# Tuning a minibinder against a Bacteroidota peptidase domain

The target was a peptidase S24/S26A/S26B/S26C domain-containing protein from Bacteroidota, possibly a single domain of it.

Target sequence: MLEILQTESHGEQLIPMAPQDIPAGFPVPIDDGESLSIDLNAELIPHPESTFCGRVRGESMAGEDIHDGDILVIDKSLDWHDGSTVVAYINGEFTVKTIARVNGQYTLMPANPEYRPIPIVEGDEVRIWGVVKWVIHRK

Starting design: QLEGIMPLDAEIVRQLQEIMQEHMRVFQRQAEELFELGDDEDDEERERRRREFMELLQEAADRILQKLAALIDRAEERERRNQ

Modelled complex:
Amino acid sequence: MLEILQTESHGEQLIPMAPQDIPAGFPVPIDDGESLSIDLNAELIPHPESTFCGRVRGESMAGEDIHDGDILVIDKSLDWHDGSTVVAYINGEFTVKTIARVNGQYTLMPANPEYRPIPIVEGDEVRIWGVVKWVIHRK
Amino acid sequence: QLEGIMPLDAEIVRQLQEIMQEHMRVFQRQAEELFELGDDEDDEERERRRREFMELLQEAADRILQKLAALIDRAEERERRNQ
Repeated sequence: MLEILQTESHGEQLIPMAPQDIPAGFPVPIDDGESLSIDLNAELIPHPESTFCGRVRGESMAGEDIHDGDILVIDKSLDWHDGSTVVAYINGEFTVKTIARVNGQYTLMPANPEYRPIPIVEGDEVRIWGVVKWVIHRK
Repeated sequence: QLEGIMPLDAEIVRQLQEIMQEHMRVFQRQAEELFELGDDEDDEERERRRREFMELLQEAADRILQKLAALIDRAEERERRNQ
């Protein structure tokens, strides 16, 4: 069973990426008297040129249902905010965490009590590298 | 930690587009059947059809992402064999 981790979407743009003869979207009836077109290309991989995949090692995010062996779909063009699941580059290594504001300070939060939060201190070699858009579970 | 971080190269993107087209056709057919069976009834029935539509959309997305994961598995396997 595939579990898709919902992420927040910023600055949505519908970009037709389908080859010839494929419609950009499918109309969705809605209660406000309008139709909404859904484009799976734009919903799943809106920015393929800035999208990467990486395999999770370890269980620091198990509380967010991200487990060893899962594949992350990461988009470097997305903006993060409080609560985003991100890939951070810390001291030469990529790691996945939730970025959260704790007592006025952004902190990289694990989702496993056996791991410690990592405060983001000015001057540290810490970069938010990209936003996790999807988590793909593997058996 | 993450390992094996890789971009979506042109071949993966091309294969993913084919996968998306296939699943879009299936999704569209299922959605059309859903709205054909739905009469213009009250708001409760309209909301039920919306919910079912969103479930079909979620299923299509799940299948596409699993196919992407399979492409990533194969790409990682090729890297190991080329060592």

The 83-residue binder had an extended N-terminal tail and two helices. The tail made backbone hydrogen bonds with target Thr51, Cys53, Arg55, Arg57 and Phe94. The helices covered target Phe26, Ile38, Leu40, Leu44 and Ile136, and acidic residues on helix 2 met target Arg55 and Arg138.

All structures and effects on binding were computed by a structure prediction model, and none was measured. Each mutant was compared with the parent sequence, meaning the best design up to that point.

## 1. F35Y and I72V

Predicted affinity fell sharply with F35Y and I72V. On helix 1, Tyr35 lost the phenylalanine's glancing contact with target Phe26 and Pro29. On helix 2, the smaller Val72 still reached target Cys53 and Ile71. The binder moved and shed contacts elsewhere, but neither change could be singled out.

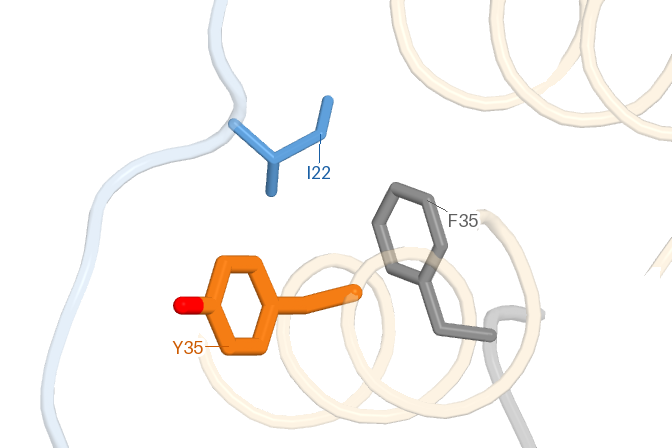
F35Y near target Ile22, with the old binder overlaid on the new pose, the old side chain gray, the new one orange and target residues blue. In every panel, a dashed line is a polar contact in that particular model; some don't hold up in repeat predictions, and the text doesn't count them.

## 2. Q1F and L8K

The tail changes Q1F and L8K underperformed badly in silico. Gln1 had hydrogen-bonded to target Glu93, and Leu8 had rested against target Thr51. The mutant could not be placed reliably, so lost polar bonding and an unwelcome charge remained only possible explanations.

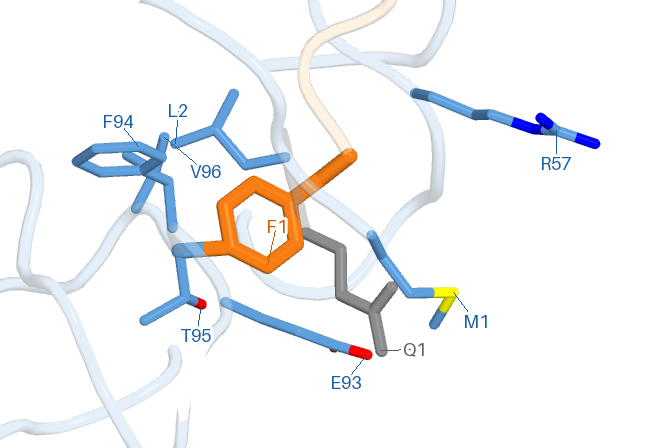
Q1F with target Arg57, Glu93 and Phe94.

## 3. R50S

R50S, on helix 2, caused a large fall in predicted affinity. Neither side chain touched the target consistently, yet the binder repositioned and its Leu65 left target Leu44. The cause was probably indirect, perhaps because serine supports a helix less well than arginine.

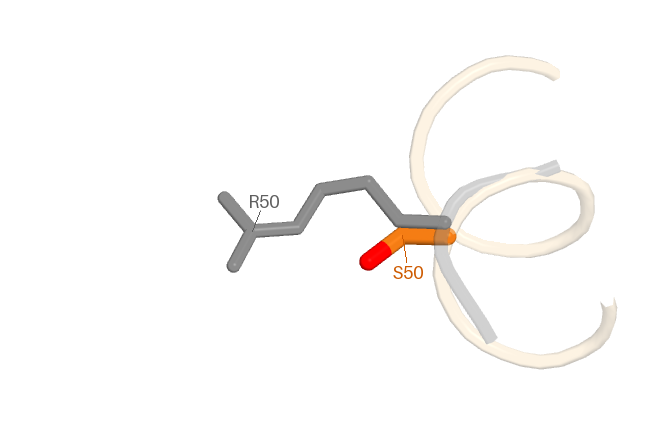
R50S, with the old binder overlaid on the new pose and no target residue near enough to draw.

## 4. A69M

With A69M, predicted affinity dropped steeply. Ala69 had held helix 2 close against target Ile136 and Arg138, and the mutant gave no trustworthy complex. Most likely there was no room for methionine.

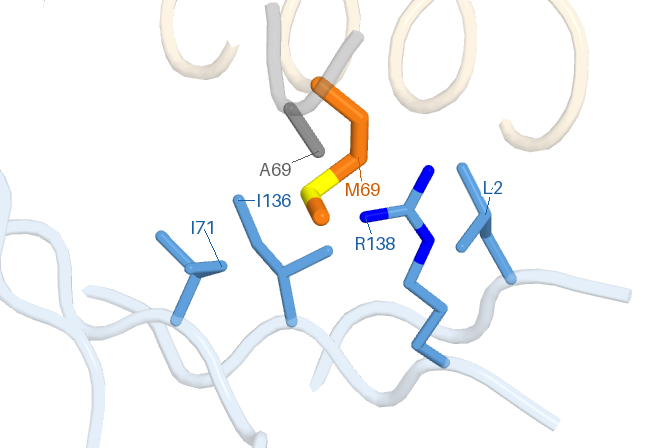
A69M with target Ile71, Ile136 and Arg138.

## 5. M24Q and R46K

Together, M24Q and R46K strongly underperformed in silico. On helix 1, Gln24 traded methionine's contact with target Leu40 for hydrogen bonds to the backbone of target Ile38 and Leu40. Lys46 grazed target Asp31, where arginine had been free. The binder shifted and its Leu57 left target Ile38, so the new bonds came with losses elsewhere.

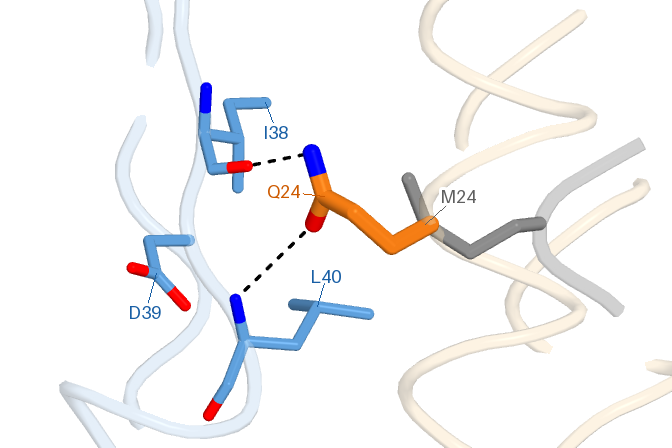
M24Q with target Ile38, Asp39 and Leu40.

## 6. Q28E and Q58E

Q28E with Q58E left predicted affinity essentially unchanged. Glu28 gave up glutamine's contact with target Phe26 and only brushed target Ile38, while position 58 stayed off the interface. Binder Leu57 picked up target Phe26, possibly compensating.

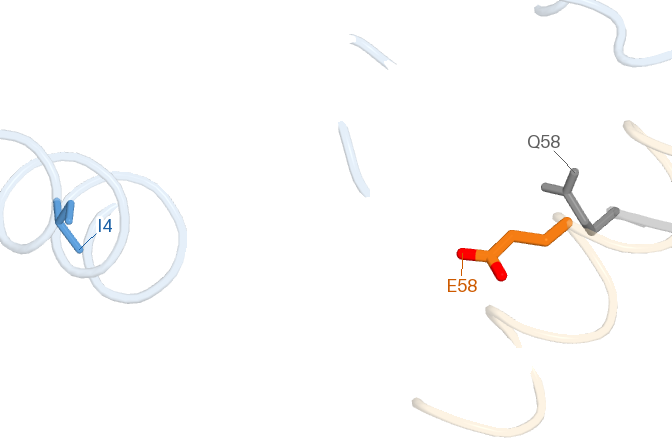
Q58E near target Ile4.

## 7. L8S and M20D

Predicted affinity plunged for L8S and M20D, and no dependable pose emerged. Besides Leu8 at target Thr51, the mutant removed Met20 from target Asn41, Leu44 and Ile45. Aspartate would be a poor match for that largely greasy patch, though either change could have been responsible.

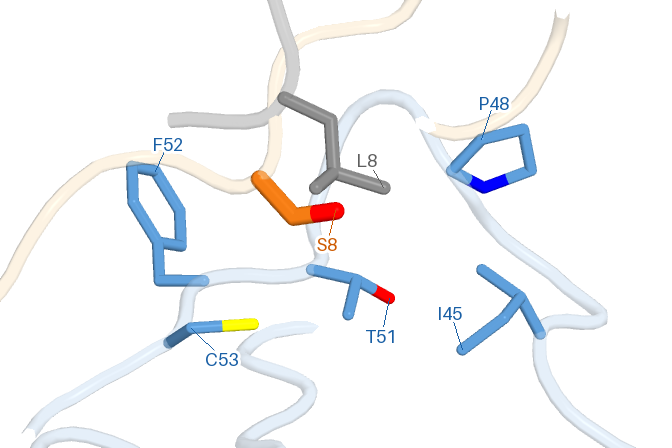
L8S with target Ile45, Pro48 and Thr51.

## 8. D62I

D62I performed on a par with the parent sequence in silico. This helix 2 position switched from target Ile4 to Leu14, while binder Gln66 lost its hydrogen bonds to target His137 and Arg138. Gain and loss may have cancelled.

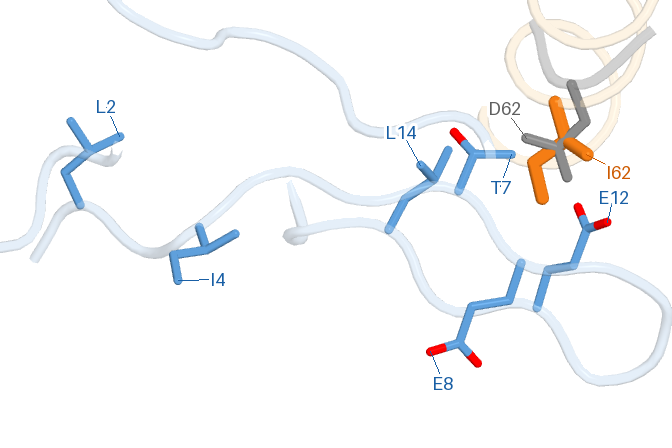
D62I with target Ile4 and Leu14.

## 9. A61K

Predicted affinity rose with A61K. On helix 2, Ala61 had reached only target Leu44. Lysine kept that contact, extended to target Leu40 and formed a salt bridge with target Glu43. Its aliphatic stem and charged tip plausibly suited a hydrophobic patch with an acidic rim. This mutant became the parent sequence.

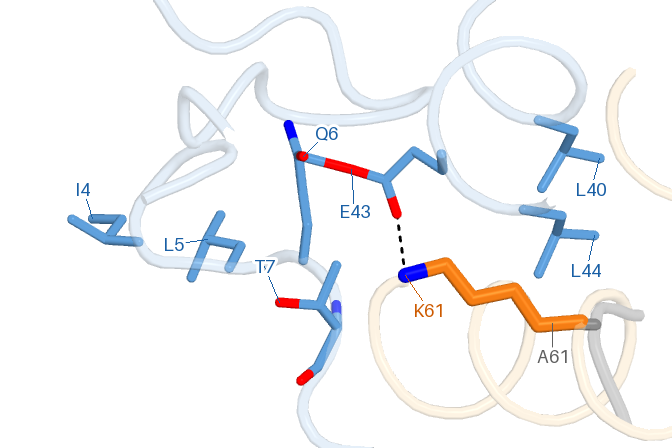
A61K with target Leu40, Glu43 and Leu44.

## 10. E3D and L65F

The mutant carrying E3D and L65F underperformed by a wide margin in silico. Asp3 kept the salt bridge to target Arg57, and Phe65 met target Leu44, Trp134 and Ile136 as leucine had. Binder Leu2 and Lys61 lost some packing while other residues gained it, and the contacts did not explain so large a fall.

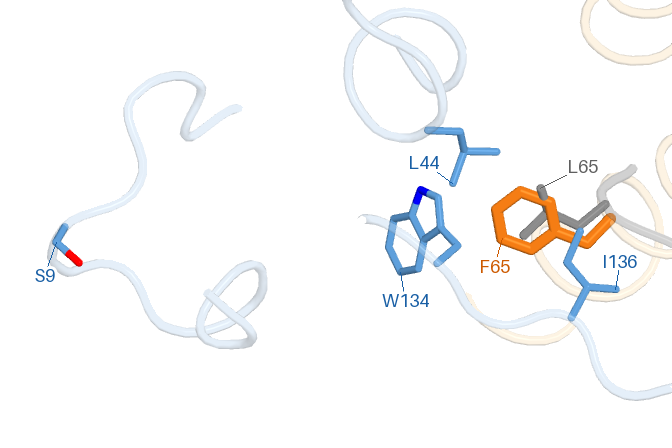
L65F with target Leu44, Trp134 and Ile136.

## 11. E3V and I5Q

E3V and I5Q lowered predicted affinity. Val3 retained the backbone bond to target Arg55 but could not form a salt bridge with target Arg57. Gln5 stayed against target Phe94 and Trp129 but lost Phe52. Removing the charge, or putting an amide among aromatic rings, could each have contributed.

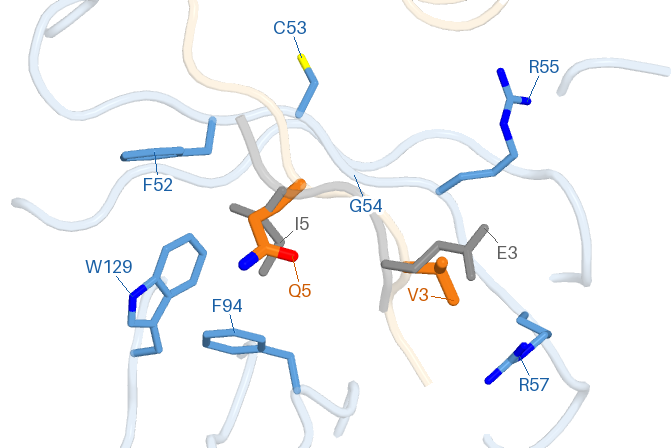
I5Q and E3V with target Phe52, Arg57, Phe94 and Trp129.

## 12. L2I

L2I made no appreciable difference to predicted affinity. Isoleucine stayed in the target pocket lined by Leu72, Val87 and Phe94, exchanging Arg55 and Val56 for Thr95 and Val96. The pocket seemed to accept either branched shape.

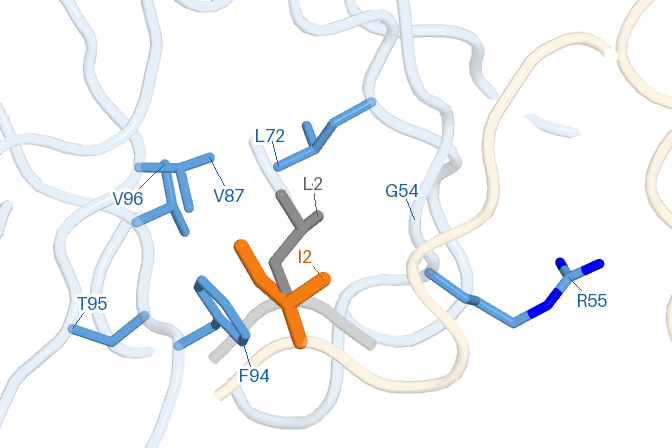
L2I with target Leu72, Val87, Phe94 and Val96.

## 13. E3D and I5F

Pairing E3D with I5F sent predicted affinity far down and left the binder's placement uncertain. Phenylalanine might have crowded the target's Phe52, Phe94 and Trp129, where Ile5 had sat. However, E3D was shared with mutant 10, so the shortened acid was also suspect.

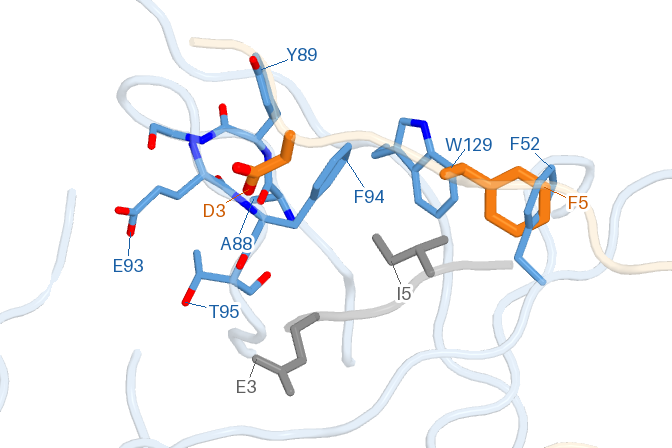
I5F and E3D overlaid on the earlier design's pose, with target Phe52, Phe94 and Trp129.

## 14. A70D

Predicted affinity held level with A70D. Alanine had only skimmed target Arg138, whereas aspartate formed a salt bridge with it. Binder Asp73 already paired with that arginine, which may explain why another acid added little.

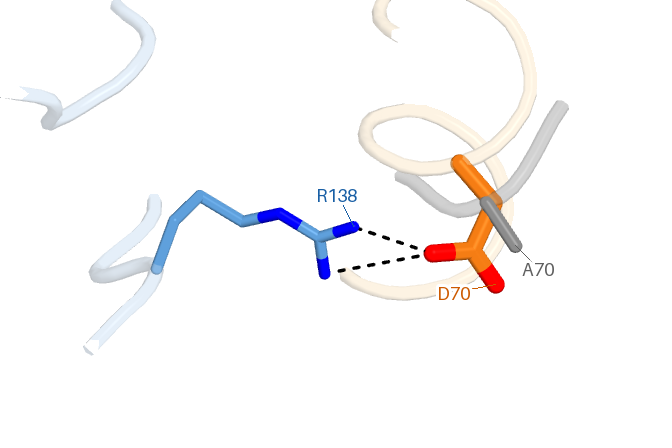
A70D with target Arg138.

## 15. V13Q and M24Q

V13Q and M24Q, both on helix 1, outperformed the parent sequence in silico. Gln13, like valine, only grazed target Pro48. Gln24 hydrogen-bonded to the backbone of target Ile38 and Leu40 and, unlike in mutant 5, also preserved the packing against Leu40. That was an attractive explanation, but M24Q was never tested alone, and both its partner and its background differed here. Both changes joined A61K in the parent sequence.

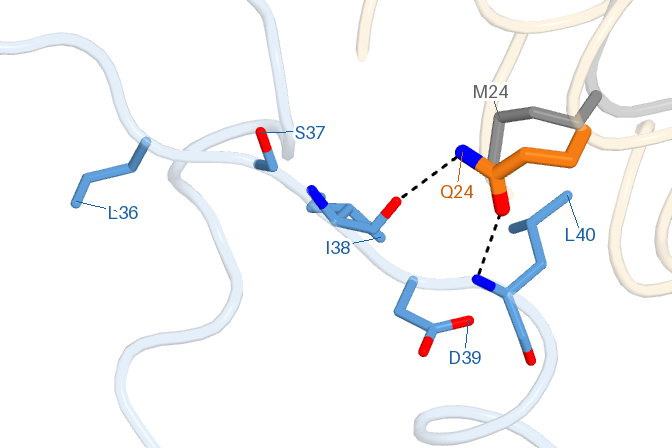
M24Q with target Leu36, Ile38 and Leu40.

## 16. L8A and D73L

A steep fall in predicted affinity followed L8A and D73L, with no credible pose. Leucine could not replace Asp73's salt bridges to target Arg55 and Arg138, and alanine offered less surface to target Thr51. Every mutant lacking Leu8 had fared this way, though always alongside another change.

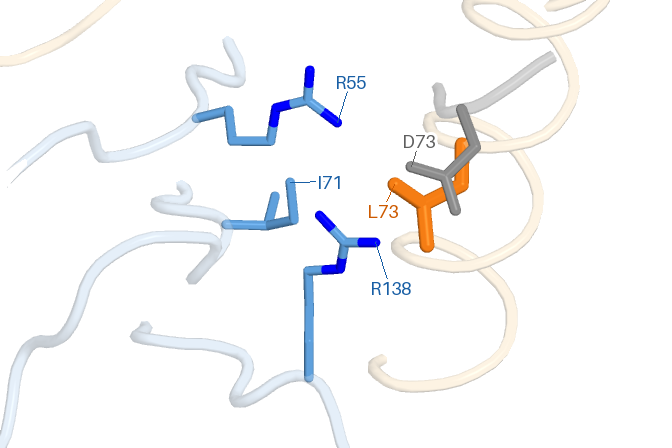
D73L with target Arg55, Ile71 and Arg138.

## 17. E32I

E32I was neutral in silico. Neither residue at this helix 1 position engaged the target steadily. The binder resettled, bringing its Phe27 onto target Ile38 and its Phe53 onto target Leu36, without evident benefit.

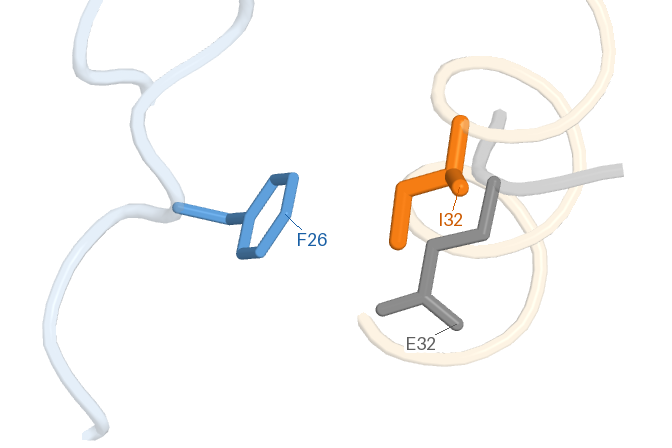
E32I near target Phe26.

## 18. F35Y and D73E

With F35Y and D73E, predicted affinity stayed about the same. Tyr35 let go of target Phe26, while Glu73 maintained the salt bridges to target Arg55 and Arg138. Charge apparently mattered more than length at position 73.

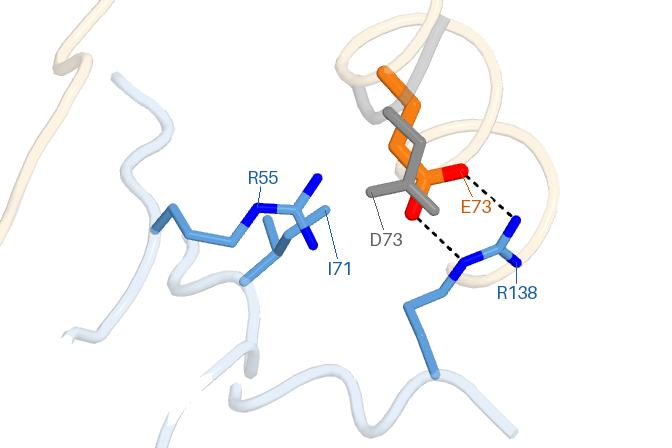
D73E with target Arg55, Ile71 and Arg138.

## 19. L2I and F35Y

L2I plus F35Y roughly matched the parent sequence in silico. Ile2 sat as in mutant 12, and Tyr35 again left target Phe26. That contact looked dispensable, casting suspicion on I72V in mutant 1, although the background had since changed.

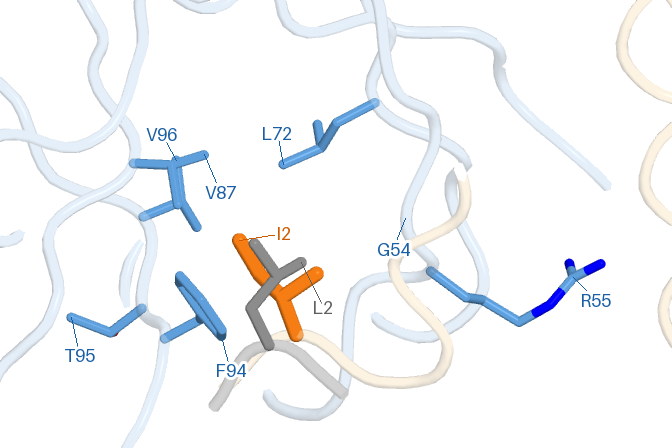
L2I with target Leu72, Val87, Phe94 and Thr95.

## What this target wants from a binder

The best design was mutant 15, which carried V13Q, M24Q and A61K and had a confidently predicted interface.

Final design: QLEGIMPLDAEIQRQLQEIMQEHQRVFQRQAEELFELGDDEDDEERERRRREFMELLQEAKDRILQKLAALIDRAEERERRNQ

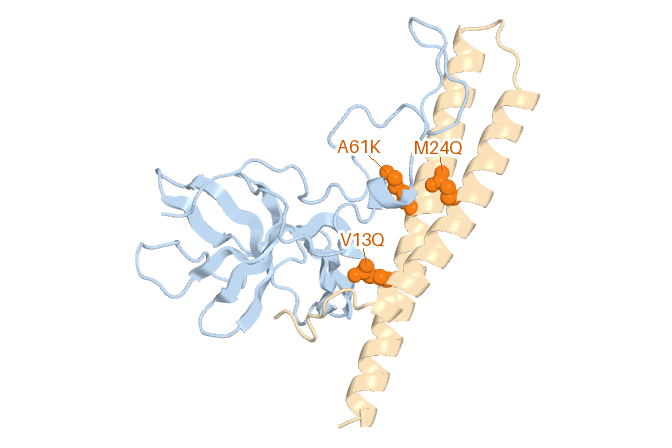
The final complex, with the target pale blue, the binder pale orange and side chains differing from the start as orange spheres.

The predictions favored a tail hydrogen-bonded along the target's strands, with leucine or isoleucine at binder position 2 filling the pocket by target Phe94. The best designs kept Glu3 at target Arg57, Ile5 among the target's aromatics and Leu8 at target Thr51, though these were only ever changed in pairs.

On the helices, the predictions favored retaining hydrophobic Met20, Leu65 and Ile72, a small residue at 69, and either acid at 73 facing target Arg55 and Arg138. The clearest gain was Lys61, lying across target Leu44 to reach Glu43. Gln24, bonded to the target backbone, helped at most in the right context, here with Gln13.

The predictions argued against bulk at position 69, serine at 50 and, less certainly, polar replacements for the hydrophobic anchors or loss of the acid at 73. Extra contacts from positions 32, 62 or 70, whether direct or indirect, brought no predicted gain.